# Recognition of a lipocalin-like domain by a helical minibinder

The target, a lipocalin-like domain-containing protein from Flavobacteriaceae: MKKYFLSVFSLVLLLAACSTDGDDNNEANDASSLVGTWAMTDVRFDDDPNNTSLNLADEIVDALVMENCFLVNFTFNADGTASADNKVNYLEVNAGPNGLDVPCPTQSDIESTLWSLNGNQLTFINDNQEEETITIQLDGNTLIIAGEDIDANNYTGAEVVFTKQ

The 80-residue starting binder: NKKLSPKEQLPMLLFLKGSFKRSGKTKEEKFEVFLIILKIEFDTFEEALEFLENNEEIFIEIFGSKEAYNEFKEIFRRSQ

The site combined a hydrophobic surface, including the target's Phe45, Leu56, Val93, Leu100 and Tyr155, with polar residues such as Glu59, Asn89 and Asn94. The binder laid helices 1 and 2 across it. Below, residues numbered 45 or higher belong to the target, and lower ones to the binder unless marked otherwise.

The structures and binding effects were all computed, so they are plausible estimates rather than measurements. Each mutant was made from, and compared with, the best design so far, called the reference.

## The faces of the two helices

Lys2→Tyr + Met12→Phe + Arg22→Leu was predicted to impair binding severely. Tyr2 found Asn51, and Phe12 added Ala57 to the methionine's contact with Leu56. Leu22 still touched Asn89 but could not replace the arginine's hydrogen bonds to that side chain and the backbone of Val88 and Asn89, a loss that may have outweighed the extra packing.

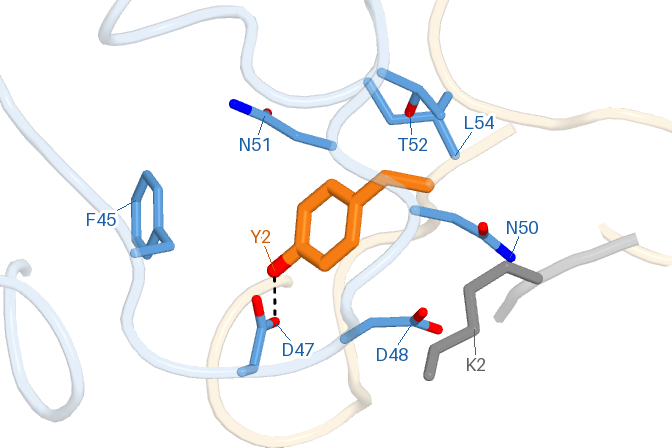
Lys2→Tyr near the target's Asn51 and Leu54, with the old binder overlaid on the new pose (old side chain gray, new orange, target blue). The close-ups each come from a single predicted structure, whose polar contacts are dashed; the description keeps to bonds found in a majority of the models.

With Lys7→Arg + Glu8→Arg + Phe15→Met, predicted affinity was essentially unchanged, and the starting design remained the reference. Position 7 only grazed the target with either side chain. Arg8 gave up Phe45, and Met15 kept Leu91 but lost Val88. New hydrogen bonds from Ser19 and Arg22 to the target backbone perhaps compensated.

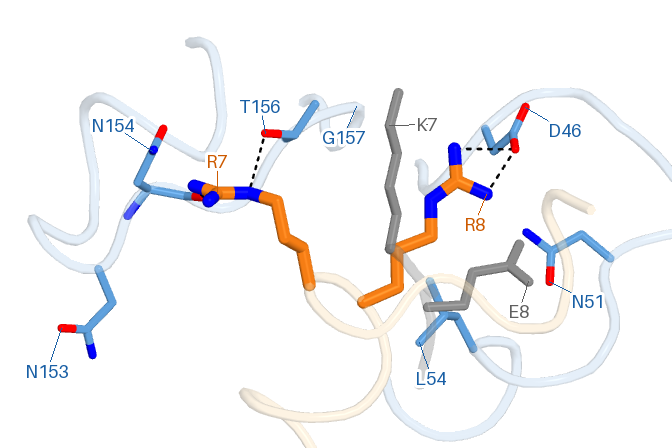
Lys7→Arg and Glu8→Arg with the target's Asp46, Asn154 and Thr156.

Glu32→Ser + Val33→Leu brought a steep decrease in predicted affinity. Glu32 had merely brushed Ala95, whereas Val33 had rested against Val93, Asn94 and Ala95. Leucine may have fitted there poorly, but the mutant could not be placed reliably on the target, leaving the cause uncertain.

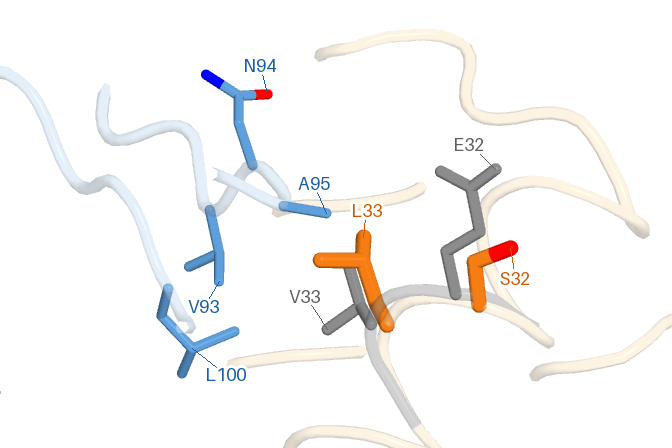
Glu32→Ser and Val33→Leu beside the target's Val93, Asn94 and Ala95.

## Helix 1 and the N-terminal loop

Leu4→Pro + Glu8→Ala + Ser19→Asn was predicted to improve binding and became the reference. Asn19 kept the serine's hydrogen bond to the Leu91 backbone and, with its longer amide side chain, also bonded to the backbone of Val93. Ala8 retained Phe45 and added Asn55, while Pro4 lightly touched Ser53 and Leu54. Ser5 and the backbone of Lys7 now hydrogen-bonded to Asp47, possibly because removing Glu8's charge eased the approach to this acidic loop.

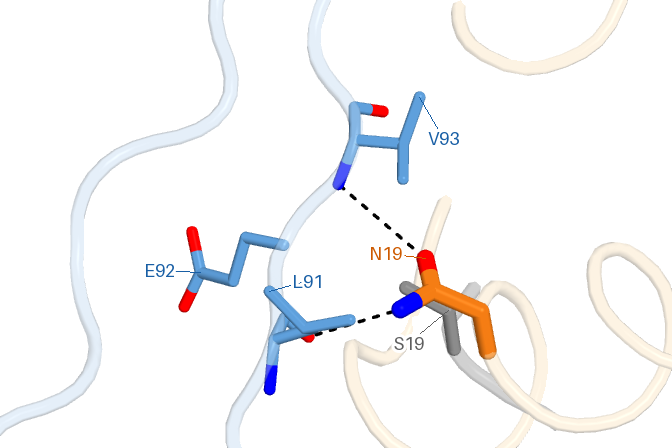
Ser19→Asn alongside the target's Leu91, Glu92 and Val93.

Predicted affinity increased with Pro11→His + Ile40→Arg, and both substitutions were carried forward. His11 preserved the proline's contacts with Phe45 and Tyr155 and extended to Ala57 and Asn154. Arg40 traded the isoleucine's packing against Leu100 for a salt bridge with Glu59. Either the broader ring contact or the charge pairing could have accounted for the gain.

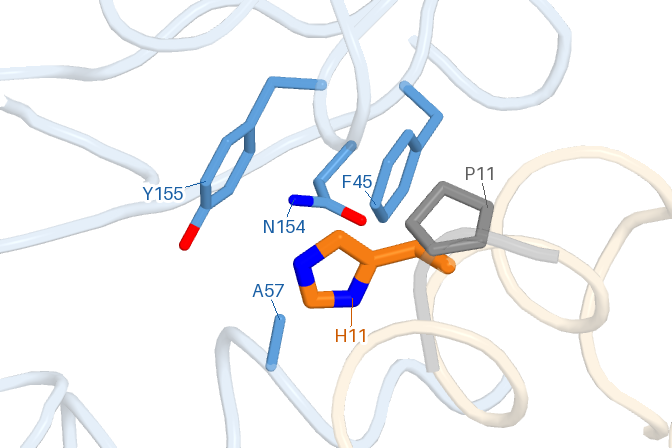
Pro11→His among the target's Phe45, Ala57, Asn154 and Tyr155.

For Pro4→Leu + Phe15→Asn, predicted affinity fell sharply. Phe15 had nestled among the target's Phe5, Ile60, Leu91 and Val93; the small, polar asparagine made no lasting contact and probably left that greasy surface poorly covered. Position 4 moved from Leu54 to Asn55, the binder shifted, and Ser5 let go of Asp47.

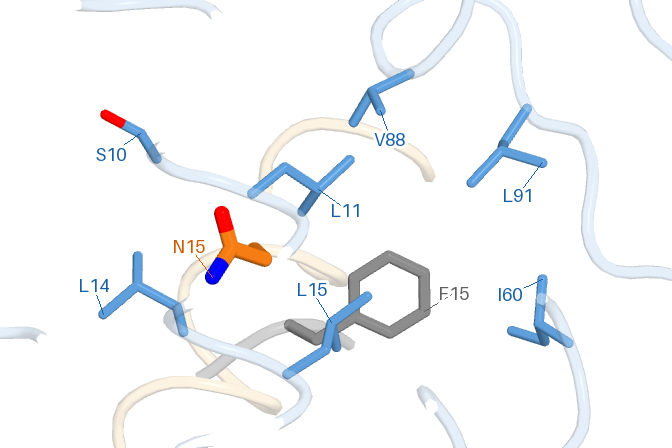
Phe15→Asn with the target's Ile60, Val88 and Leu91.

Pro6→Val + Phe15→Met + Leu16→Val was predicted to weaken binding greatly. Met15 touched only Ala57, and the shorter Val16 lost Leu56 and scarcely reached Val93. Val6 lost the proline's faint contact with Asp47, and the Lys7 backbone no longer bonded to that aspartate. Methionine at 15 had been tolerated in an earlier combination, so its partners or the changed background may have mattered here.

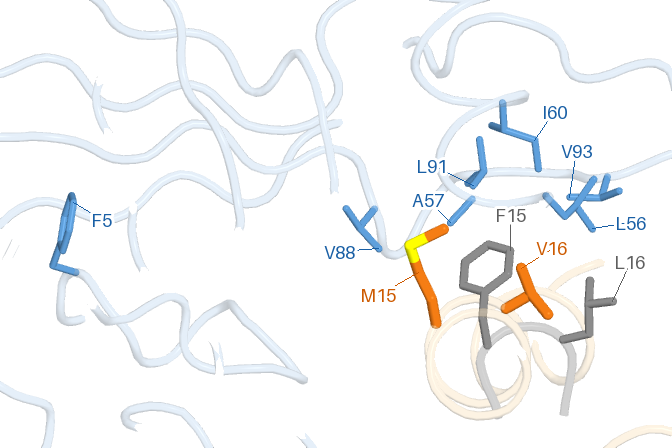
Phe15→Met and Leu16→Val facing the target's Leu56, Ala57 and Val93.

## The acidic edges and the hydrophobic middle

Lys7→Glu + Arg40→Ser + Glu41→Pro caused a large drop in predicted affinity. The salt bridges from Lys7 to Asp46 and from Arg40 to Glu59 disappeared, as did Glu41's packing on Leu54. None of the new residues held the target, and the binder moved. Glu7 was presumably repelled by the aspartates, and proline may have distorted helix 2.

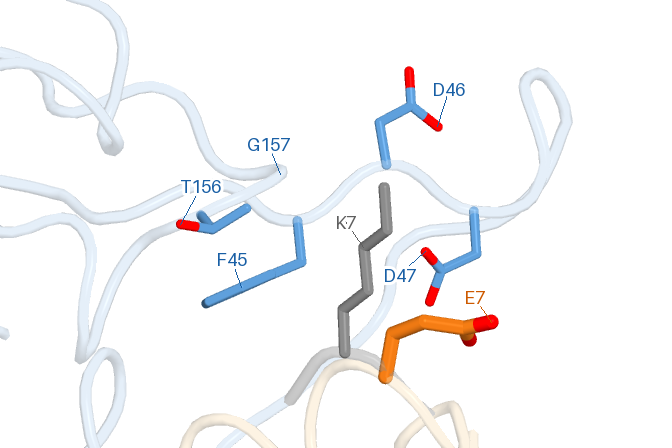
Lys7→Glu near the target's Phe45, Asp46 and Asp47.

Ile36→Val + Glu41→Thr was predicted to improve binding, making this mutant the reference. Val36 kept Gly99 and Leu100 but released Ala95, and Thr41 only skimmed Leu54. The likely benefit was removal of Glu41's negative charge from beside Glu59. Helix 1 also adjusted: His11 bonded to the Asn154 backbone, Phe15 exchanged Val93 for Val88 and Asn154, and Asn19 lost its bond to Val93.

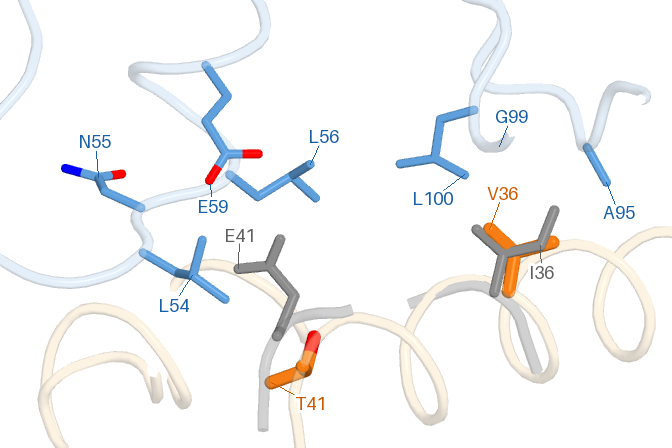
Ile36→Val and Glu41→Thr with the target's Leu54, Glu59, Gly99 and Leu100.

Met12→Phe + Glu32→Arg lowered predicted affinity substantially. Local contacts offered little explanation, since position 12 still lay on Leu56 and position 32 still brushed Ala95. Farther away, the backbone pairing of Lys2 with Leu54 and the Ser5 bond to Asp47 were lost. Phe12 had now appeared in two disfavored mutants, suggesting that flexible methionine fitted better.

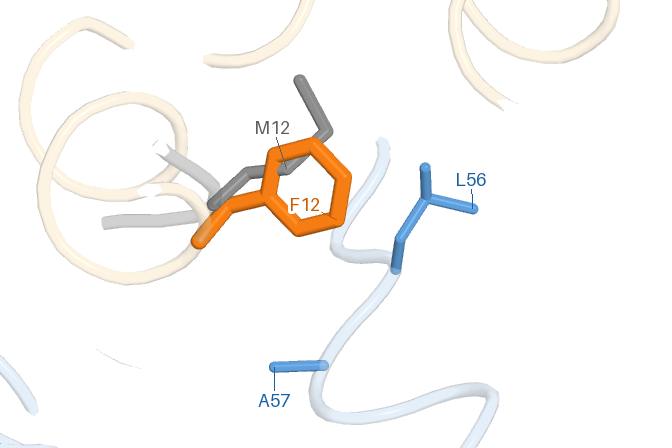
Met12→Phe against the target's Leu56 and Ala57.

Ala8→Trp + Phe20→Met was predicted to impair binding markedly. Trp8 added Leu54 to its Phe45 contact, but Lys2 lost its pairing with Leu54, Ser5 its packing on Asp47, and Lys7 its contact with Phe45. The bulky indole may have crowded out these neighbors. Position 20 stayed at the fringe of Val93.

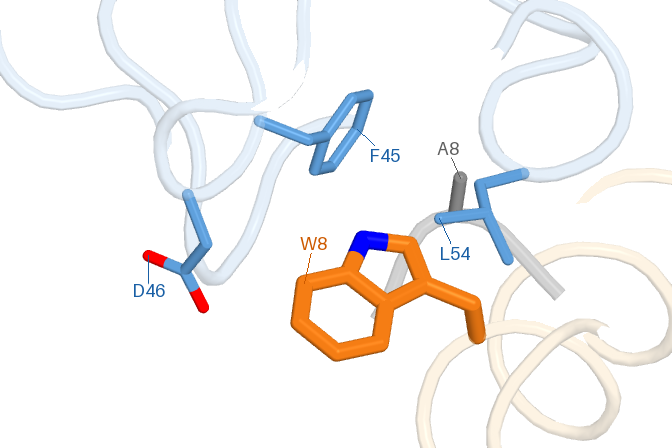
Ala8→Trp with the target's Phe45, Asp46 and Leu54.

## Helix 2 and the preceding loop

Predicted affinity decreased drastically with Lys25→Asp + Arg40→Tyr. Lys25 had donated hydrogen bonds to Asn94 and the Val93 backbone, and Arg40 had paired with Glu59. Aspartate is a poor donor and tyrosine lacks a positive charge, but without a dependable model of the complex this explanation remained tentative.

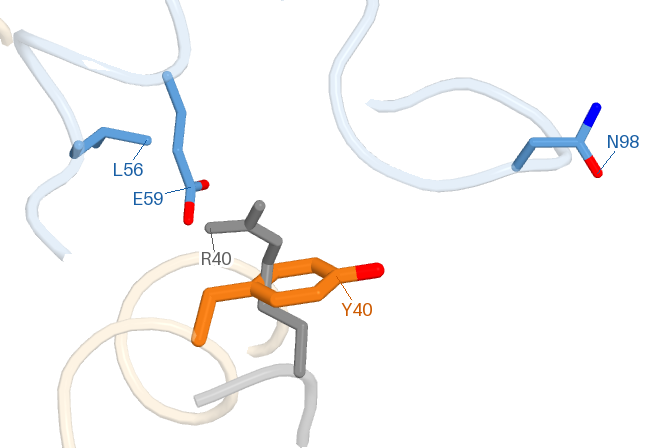
Arg40→Tyr near the target's Leu56, Glu59 and Asn98.

Val36→Tyr + Arg40→Glu also had much lower predicted affinity than the reference. Tyr36 reached only the valine's partners, Gly99 and Leu100, and Phe15 lost Val88. Glu40 made no stable contact, and exchanging the Glu59 salt bridge for a like charge seemed the most probable cost.

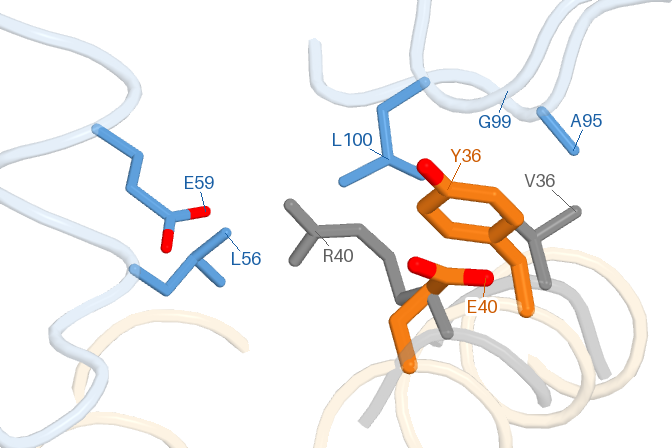
Val36→Tyr and Arg40→Glu with the target's Glu59, Gly99 and Leu100.

## Helix 1 from Phe45 to Asn89

His11→Asn + Met12→Arg + Arg22→Val was predicted to impair binding heavily. Asn11 kept Phe45, lost Tyr155 and moved its hydrogen bond from the backbone of Asn154 to that of Thr156. Arg12 bonded to the Leu54 backbone, which Lys2 released as the binder shifted. Val22 could not reproduce the arginine's bonds to Asn89 and Asn154, so the new polar contacts apparently failed to repay the old.

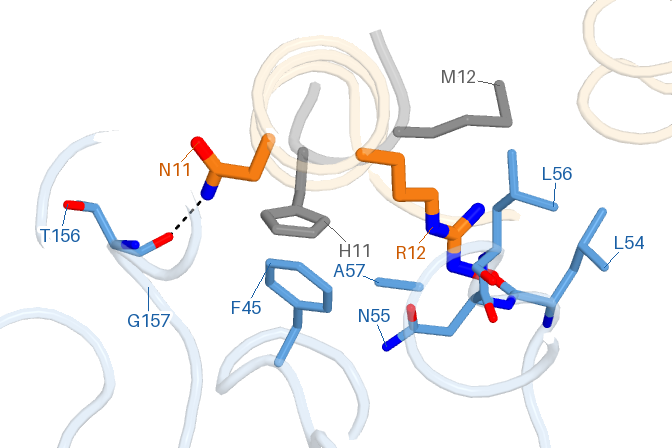
His11→Asn and Met12→Arg among the target's Phe45, Leu54, Leu56 and Thr156.

Ala8→Phe + Phe15→Leu + Arg22→Lys produced a large decrease in predicted affinity. Phe8 spread from Phe45 to Asn55, Ala57, Asn154 and Tyr155, but the binder was displaced and its N-terminal bonds to Leu54 and Asp47 broke. Leu15 lost the phenylalanine's packing, and Lys22 bonded only to the Asn89 backbone. As with tryptophan, a ring at position 8 seemed to gain contacts at its neighbors' expense.

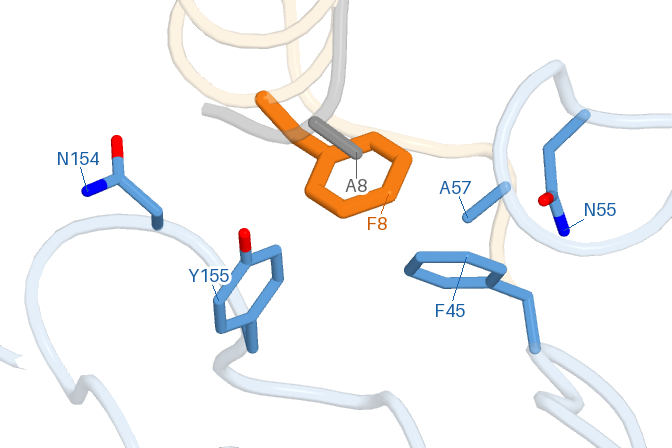
Ala8→Phe with the target's Phe45, Asn154 and Tyr155, the old binder overlaid on the new pose.

## The assembled interface

The best design carried Leu4→Pro + Glu8→Ala + Pro11→His + Ser19→Asn + Ile36→Val + Ile40→Arg + Glu41→Thr. Its predicted affinity was far above that of the start, and its interface was modelled with confidence.

Its sequence: NKKPSPKAQLHMLLFLKGNFKRSGKTKEEKFEVFLVILKRTFDTFEEALEFLENNEEIFIEIFGSKEAYNEFKEIFRRSQ

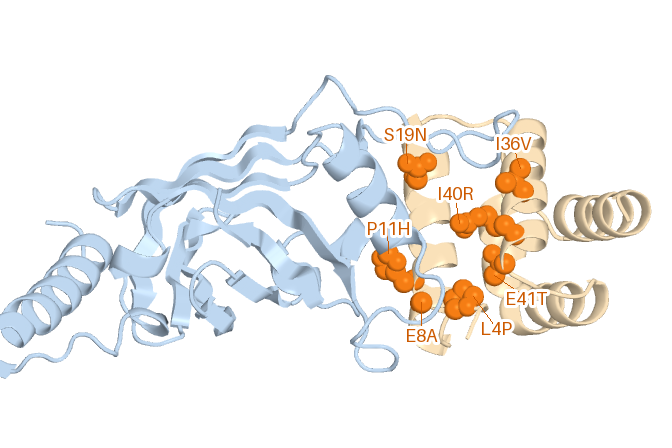
The final complex, with the target pale blue, the binder pale orange and side chains differing from the start as orange spheres.

Because substitutions always came in groups, individual preferences were inferred. The predictions favored a hydrophobic center: Phe15 against Val88 and Tyr155, Met12 and Leu16 against Leu56, and compact aliphatic residues at 33, 36 and 37 along the loop from Val93 to Leu100. Beside Phe45, they favored a small alanine at 8 and a histidine ring at 11.

Around that center, they favored positive charge opposite the target's acids, with Lys7 at Asp46 and Arg40 at Glu59, and a neutral residue at 41. Hydrogen-bond donors served the polar rim: Ser5 at Asp47, Asn19 at the Leu91 backbone, Arg22 at Asn89 and Asn154, and Lys25 at Val93 and Asn94.

The predictions argued against acids at 7, 25 or 40, aromatic bulk at 8 or 12, and replacing Arg22 or shrinking Phe15 to leucine or asparagine. Extra local packing was generally a poor trade when it cost the N-terminal loop its hold on Asp47 and Leu54.